The target is a rhodanese domain-containing protein from Boreoeutheria: MAGEPTVSLPELRSLLASGRARLFDVRSREEAAAGTIPGALNIPVSELESALQMEPAAFKALYSAEKPKLEENLIFFCQIGKRGLQATQLAQRLGYKGYGLLAGRW

The starting binder is a 75-residue miniprotein: MERKRLVRRVPEPGDLSLDELRAAMRRAMRLYREDGRFYALESFEVRRDPEDGTVELIFDYRPVTEAEYRALAAQ

Predicted starting complex, target first:
């Protein structure tokens, strides 16, 4: 737990300004539809492994966004840590640079 | 264990034929897991919405054991 990377909202804004970070909301579609962080792409954690392994054209068709590149920093939001931790570990297992976002209240 | 249907509504892909879309979705979504449950894709269907240029992607999954899931993933 203590060894997993996380970022705060101010740190997220700095990373996004660098142009090398992608923000993902790994909550359910229902949760994301009720409101999410601007700029986040909703990919429920249950779909994330398939999403990161699929061909870029399939990713774009399914999520209406470009598939992330391996050199990009992937930042995962879920409000409370378990799904964010799961997503971070999954992305790291697939060779991505994964970080959790501990947004608290937003 | 119950079968699971996933439905996704997306803009019609401009750079894929219908056959390419079907093949890509069957490859990309052939296995699915959620909340400690495991699924294998049984069928996939695309339906067009005549009103607005979107398509429905319909995935029907059968439940499988974790052992079967891992065996399928190794293929």
């Amino acid at each position: 737990m203590a060894g997993e990377p996380t970022v705060s909202l101010p740190e997220l804004r700095s990373l996004l300004a660098s142009g090398r970070a992608r923000l993902f909301d790994v909550r359910s579609r229902e949760e994301a539809a009720a409101g999410t962080i601007p700029g986040a792409l909703n990919i429920p954690v249950s779909e994330l492994e398939s999403a990161l392994q699929m061909e870029p054209a399939a990713f774009k068709a399914l999520y209406s966004a470009e598939k992330p590149k391996l050199e990009e920093n992937l930042i995962f939001f879920c409000q409370i840590g378990k799904r964010g931790l799961q997503a971070t570990q999954l992305a790291q297992r697939l060779g991505y640079k994964g970080y959790g976002l501990l947004a608290g209240r937003w | 264990m119950e079968r699971k249907r996933l439905v996704r509504r997306v803009p019609e892909p401009g750079d894929l034929s219908l056959d390419e879309l079907r093949a890509a979705m069957r490859r990309a979504m052939r296995l699915y897991r959620e909340d400690g449950r495991f699924y294998a894709l049984e069928s996939f269907e695309v339906r067009r919405d005549p009103e607005d240029g979107t398509v429905e992607l319909i995935f029907d999954y059968r439940p499988v054991t974790e052992a079967e899931y891992r065996a399928l993933a190794a293929q």

The site offers a nonpolar patch (target Met54, Ala58, Ala61 and Leu62) and a polar stretch around target Ser46, Glu47 and Ser50. Binder Arg8 forms a salt bridge with target Glu47, while binder Val10, Pro13, Met25 and Ala28 rest on the patch. All structures and binding outcomes here are computed, not measured.

Below, residues belong to the binder unless marked as the target's. The baseline is the best design so far, initially the starting binder.

What do you predict for tryptophan in place of Arg8, isoleucine for Met25, histidine for Ala28 and threonine for Glu34? Besides its salt bridge, Arg8 lies against target Arg29 and Leu62. The others contact target Ala58, Met54 and Ser46, respectively.

Result: Probably much weaker engagement, with no reliable pose. Losing the salt bridge may hurt, but four contact residues change together.

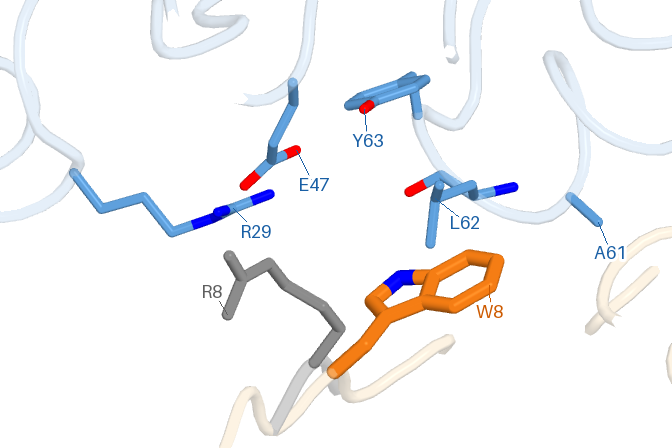
Tryptophan replacing Arg8 on the earlier pose, near target Arg29, Glu47 and Leu62 (old side chain gray, new orange, target blue). In every panel, a dashed line is a polar contact in that particular model; only those that persist from model to model count as bonds in the text.

Should you expect leucine in place of Tyr32 to boost binding? This second-strand tyrosine grazes target Ser46 and Glu47.

Result: No, expect a steep decline. The binder finds no dependable placement, suggesting that tyrosine matters more here than its light contacts imply.

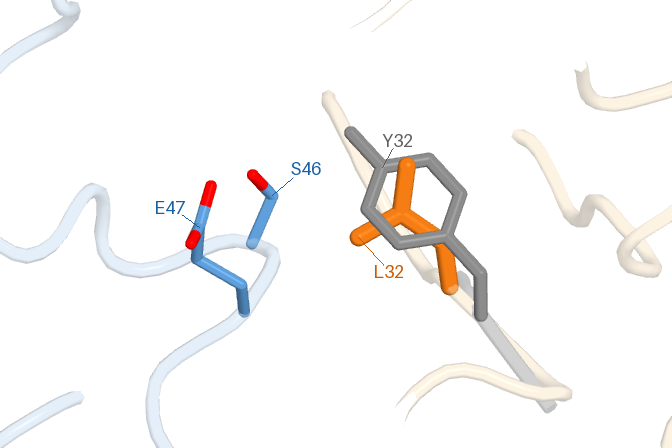
Leucine replacing Tyr32, near target Ser46 and Glu47.

Is the target predicted to be bound less tightly with isoleucine in place of Val10, leucine for Arg33 and phenylalanine for Tyr61? Val10 contacts target Leu62, Arg33 brushes target Ser46 and Glu49, and Tyr61 has no steady partner.

Result: Yes, less tightly, by prediction. Ile10 adds target Ala61, Leu16 gains target Ala57, and Ala28 makes a backbone hydrogen bond to target Ser50. Leu33 loses the brush with target Glu49, but the contacts hardly explain the decline.

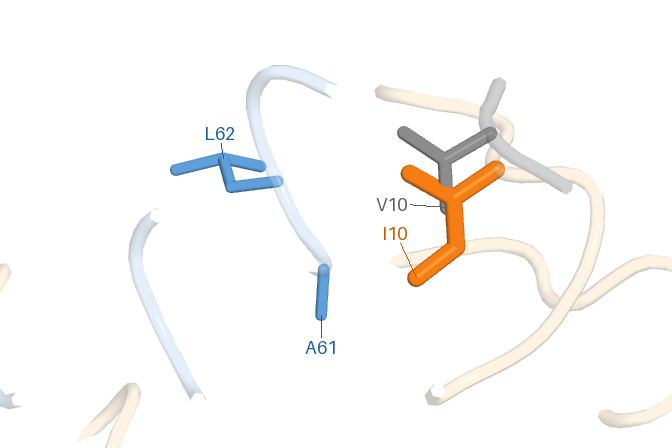
Isoleucine replacing Val10, near target Ala61 and Leu62.

Predict the consequence of isoleucine in place of Val10, arginine for Glu12 and leucine for Met25. Val10 contacts target Leu62, Glu12 nothing steadily, and Met25, in the first helix, target Ala58.

Result: Probably stronger engagement, and all three enter the baseline. Ile10 spans target Ala61 and Leu62, Arg12 grazes target Ala61, and Leu25 moves to target Met54. Leu16 settles on target Ala57 and Ala58, and Arg8 hydrogen-bonds to target Leu62's backbone. Fuller coverage of the nonpolar patch plausibly helps.

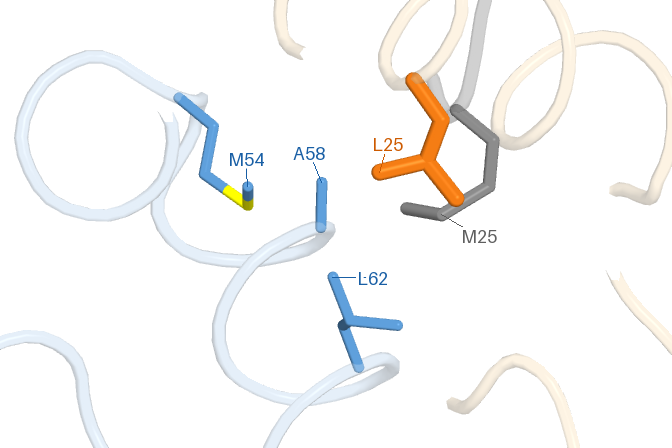
Leucine replacing Met25, near target Met54, Ala58 and Leu62.

Should you expect a boost from glutamate in place of Pro13, methionine for Leu16 and glutamate for Arg33? Pro13 skims target Ala61, Leu16 covers target Ala57 and Ala58, and Arg33 skims target Ser46.

Result: No, expect a sharp decline, without a credible pose. The new acids may suit neither the nonpolar patch nor the already acidic polar stretch.

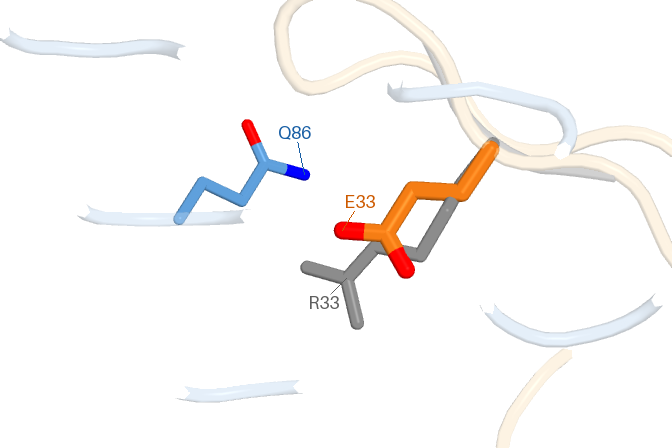
Glutamate replacing Arg33 on the earlier pose, near target Gln86.

Is the target expected to be bound less tightly with valine in place of Arg37, Ala40 and Leu72? None touches it steadily.

Result: No, about equally tightly, as modelled. The valines also stay off the interface, and the baseline stands.

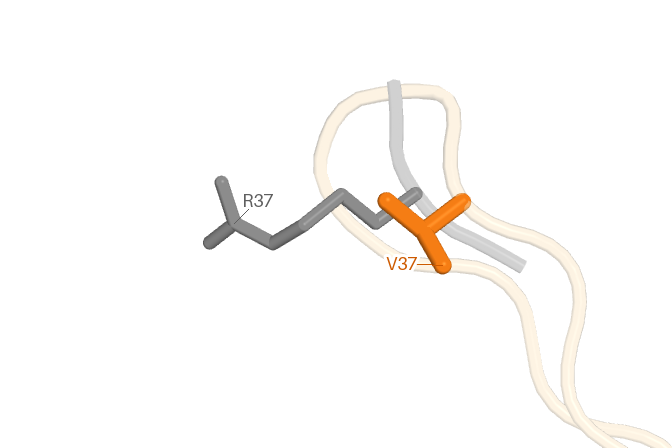
Valine replacing Arg37, with no target residue nearby.

What do you predict for leucine in place of Met29, phenylalanine for Tyr32 and aspartate for Glu34? Met29 grazes target Ser50 and Met54. Tyr32 and Glu34 lie against target Ser46, the tyrosine now hydrogen-bonding to it.

Result: Probably much weaker engagement, with no settled pose. Though conservative, these mutations remove a hydroxyl and shorten two side chains, and any could be responsible.

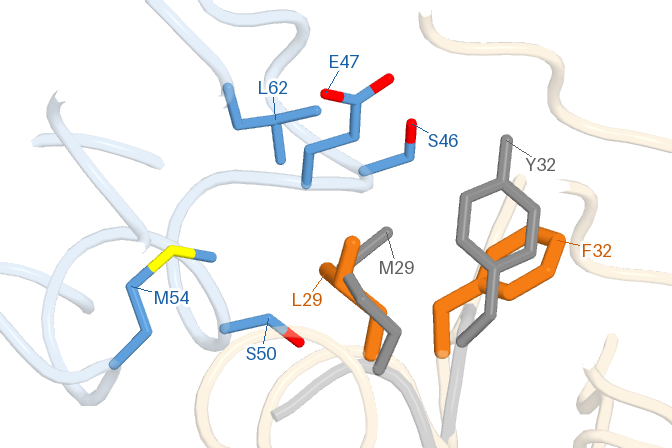
Phenylalanine replacing Tyr32 and leucine replacing Met29 on the earlier pose, near target Ser46, Ser50 and Met54.

Should you expect leucine in place of Tyr32 to boost binding on this baseline? The tyrosine both rests on and hydrogen-bonds to target Ser46.

Result: No, expect a decline. The binder adopts another pose, with Leu32 against target Gln79 and Ile80. Tyrosine apparently helps hold this baseline in position.

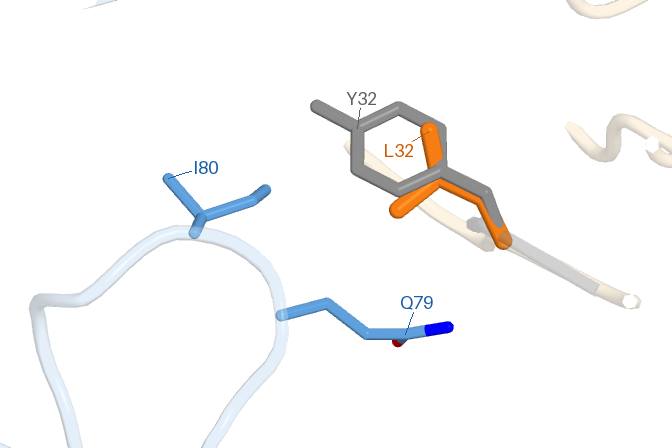
Leucine replacing Tyr32, with the old binder laid onto the new pose, near target Gln79 and Ile80.

Is the target predicted to be bound less tightly with arginine in place of Ala24, phenylalanine for Leu31, valine for Leu57 and glutamate for Tyr69? Ala24 lightly touches target Glu55 and Ala58, Leu31 target Ser50, and Leu57 target Leu62. Tyr69 has no steady contact.

Result: Yes, far less tightly, by prediction, and no trustworthy pose emerges. The bulkier Arg24 and Phe31 might crowd the interface.

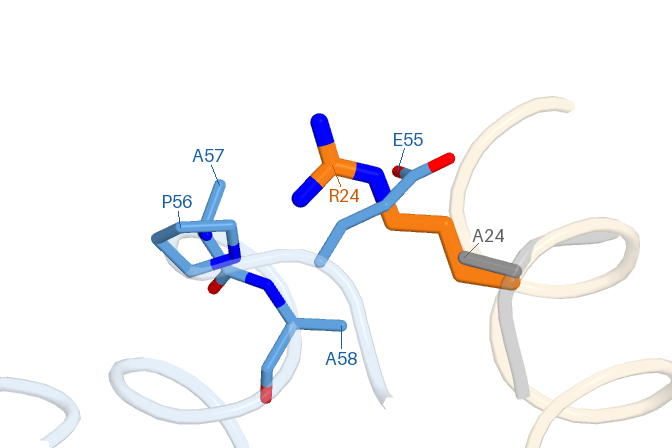
Arginine replacing Ala24 on the earlier pose, near target Glu55 and Ala58.

Predict the consequence of threonine in place of Pro13, glutamine for Ala28 and tryptophan for Tyr32. Pro13 skims target Ala61, Ala28 meets target Met54 and bonds through the backbone to target Ser50, and Tyr32 hydrogen-bonds to target Ser46.

Result: Probably much weaker engagement, with placement uncertain. Glutamine, like histidine earlier, may be too large for position 28, though neither is tested alone.

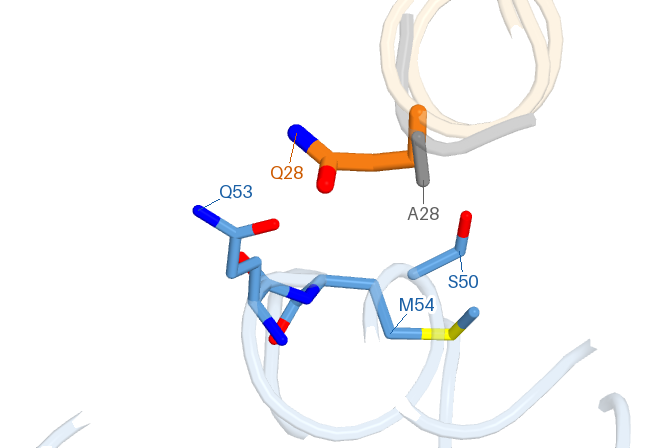
Glutamine replacing Ala28 on the earlier pose, near target Ser50, Gln53 and Met54.

Should you expect a boost from lysine in place of Leu25, methionine for Arg27 and lysine for Tyr69? Leu25 rests on target Met54, Arg27 forms a salt bridge with target Glu55, and Tyr69 has no steady partner.

Result: No, expect a large decline, with no convincing pose. Placing a charge on the nonpolar patch and removing a salt bridge are both plausible causes.

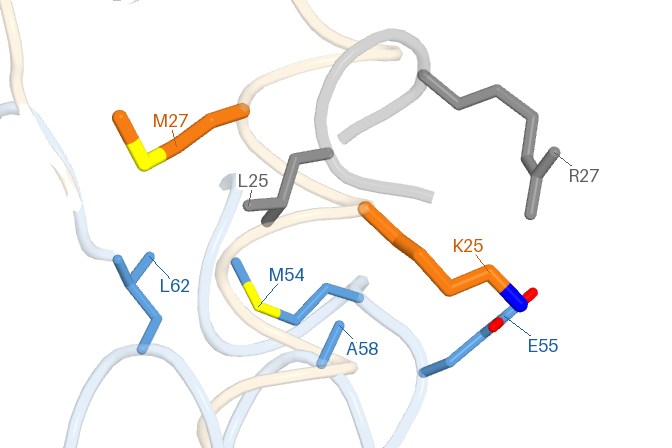
Lysine replacing Leu25 and methionine replacing Arg27 on the earlier pose, near target Met54 and Glu55.

Is the target expected to be bound less tightly with glycine in place of Ala28, leucine for both Tyr32 and Arg33, and tyrosine for Phe38? Ala28 engages target Ser50 and Met54, Tyr32 hydrogen-bonds to target Ser46, Arg33 skims that serine, and Phe38 has no steady contact.

Result: No, more tightly, as modelled, and all four join the baseline. Gly28 only grazes Ala28's partners, Leu32 lies against target Ser46 and Glu47, and Leu33 pairs backbone to backbone with target Ser46. Leu25 trades target Met54 for Leu62, Met29 contacts both, and Leu16 leaves target Ala58. Since Leu32 alone does worse twice, its companions probably allow a different seating, perhaps because glycine makes room.

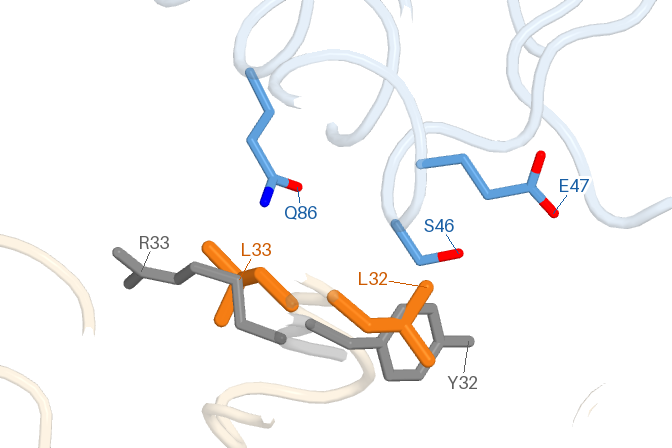
Leucines replacing Tyr32 and Arg33, near target Ser46, Glu47 and Gln86.

What do you predict for glutamine in place of both Arg8 and Leu21, serine for Leu31 and phenylalanine for Leu57? Arg8 bridges to target Glu47, Leu31 makes a backbone hydrogen bond to target Ser50, and Leu21 and Leu57 brush target Ala61 and Leu62, respectively.

Result: Probably much weaker engagement, with no reliable pose. The lost salt bridge is again a suspect, and replacing three leucines could disturb the fold.

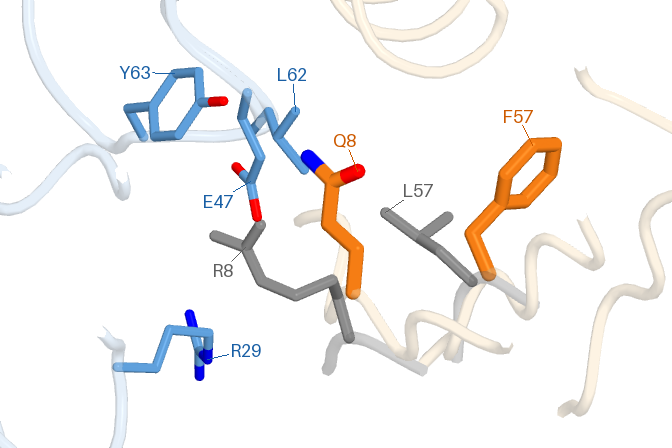
Glutamine replacing Arg8 and phenylalanine replacing Leu57 on the earlier pose, near target Arg29, Glu47 and Leu62.

Should you expect proline in place of Gly14 to boost binding? This loop glycine has no steady target contact.

Result: Yes, a boost is likely, and Pro14 enters the baseline. It makes no steady contact either, but may stiffen the loop carrying Pro13 and Leu16.

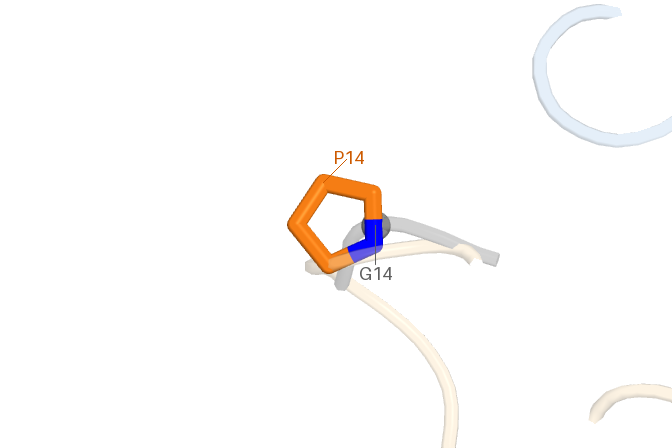
Proline replacing Gly14, with no target residue nearby.

Is the target predicted to be bound less tightly with isoleucine in place of Leu6, lysine for Leu25 and glycine for Leu33? Leu6 grazes target Glu47, Leu25 covers target Ala58 and Leu62, and Leu33 pairs with target Ser46's backbone.

Result: Yes, far less tightly, by prediction, with no dependable placement. Lysine again brings charge to the nonpolar patch, and glycine may loosen the pairing strand.

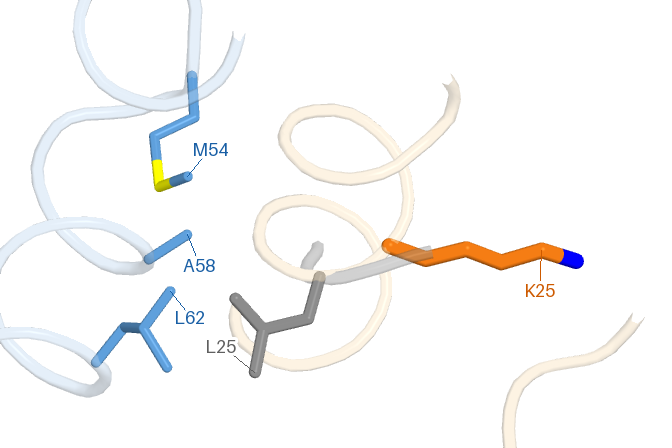
Lysine replacing Leu25 on the earlier pose, near target Met54, Ala58 and Leu62.

Predict the consequence of valine in place of Arg37, asparagine for Phe44 and threonine for Ile58. These strand residues have no steady target contacts.

Result: Probably stronger engagement, and all three join the baseline. They too remain off the interface, so contacts do not explain the gain.

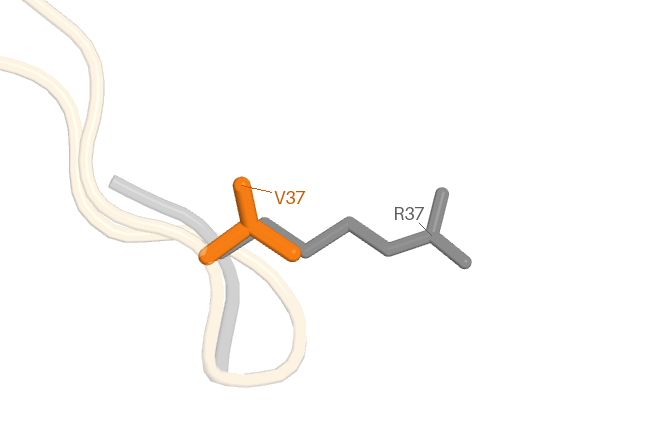
Valine replacing Arg37, with no target residue nearby.

Should you expect methionine in place of Leu16 to boost binding? The leucine now only brushes target Ala57 and Ala61.

Result: No, expect essentially no change, so the baseline stands. Methionine makes the same light contacts, suggesting that either nonpolar side chain serves.

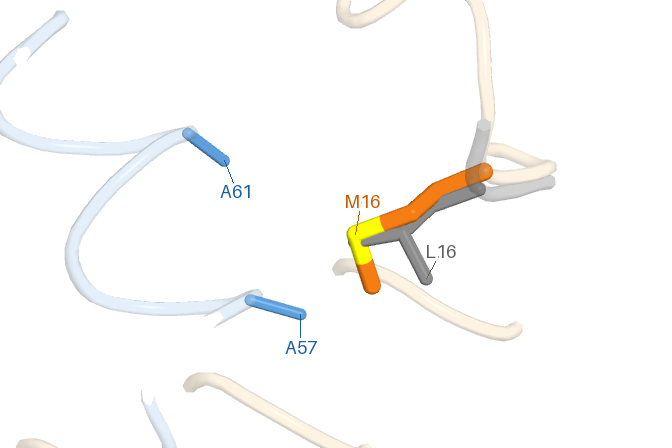
Methionine replacing Leu16, near target Ala57 and Ala61.

The best design, confidently modelled and predicted to bind far better than the start, is: MERKRLVRRIPRPPDLSLDELRAALRRGMRLLLEDGVYYALESNEVRRDPEDGTVELTFDYRPVTEAEYRALAAQ

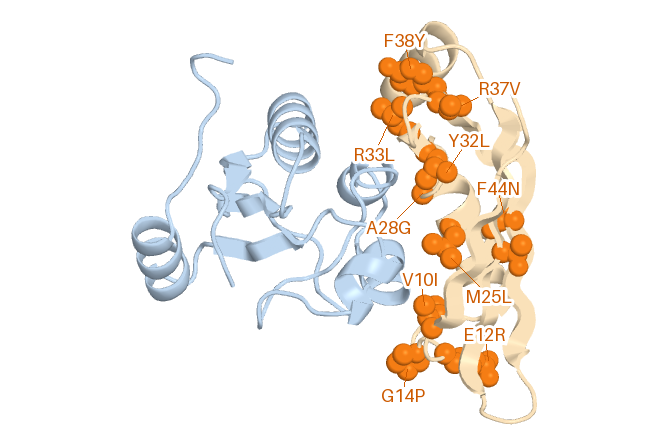
The final complex, target pale blue and binder pale orange, with side chains that differ from the start as orange spheres.

The predictions favor nonpolar side chains at binder positions 10, 13, 25 and 29, covering target Met54, Ala61 and Leu62. Around these, Arg8, Arg27 and Arg70 form salt bridges with target Glu47, Glu55 and Glu49, respectively. The strand from Leu31 to Glu34 follows the polar stretch, making backbone hydrogen bonds to target Ser50 and Ser46. In the second helix, Tyr69 hydrogen-bonds to target Glu49, and Ala73 makes a backbone hydrogen bond to target Gln53.

The predictions also favor a small residue at 28 and proline at 14, with leucine at 32 favored only alongside its companion mutations. They disfavor lysine at 25, bulk at 28 and loss of Arg8 or Arg27, although each of those warnings comes from designs with several mutations.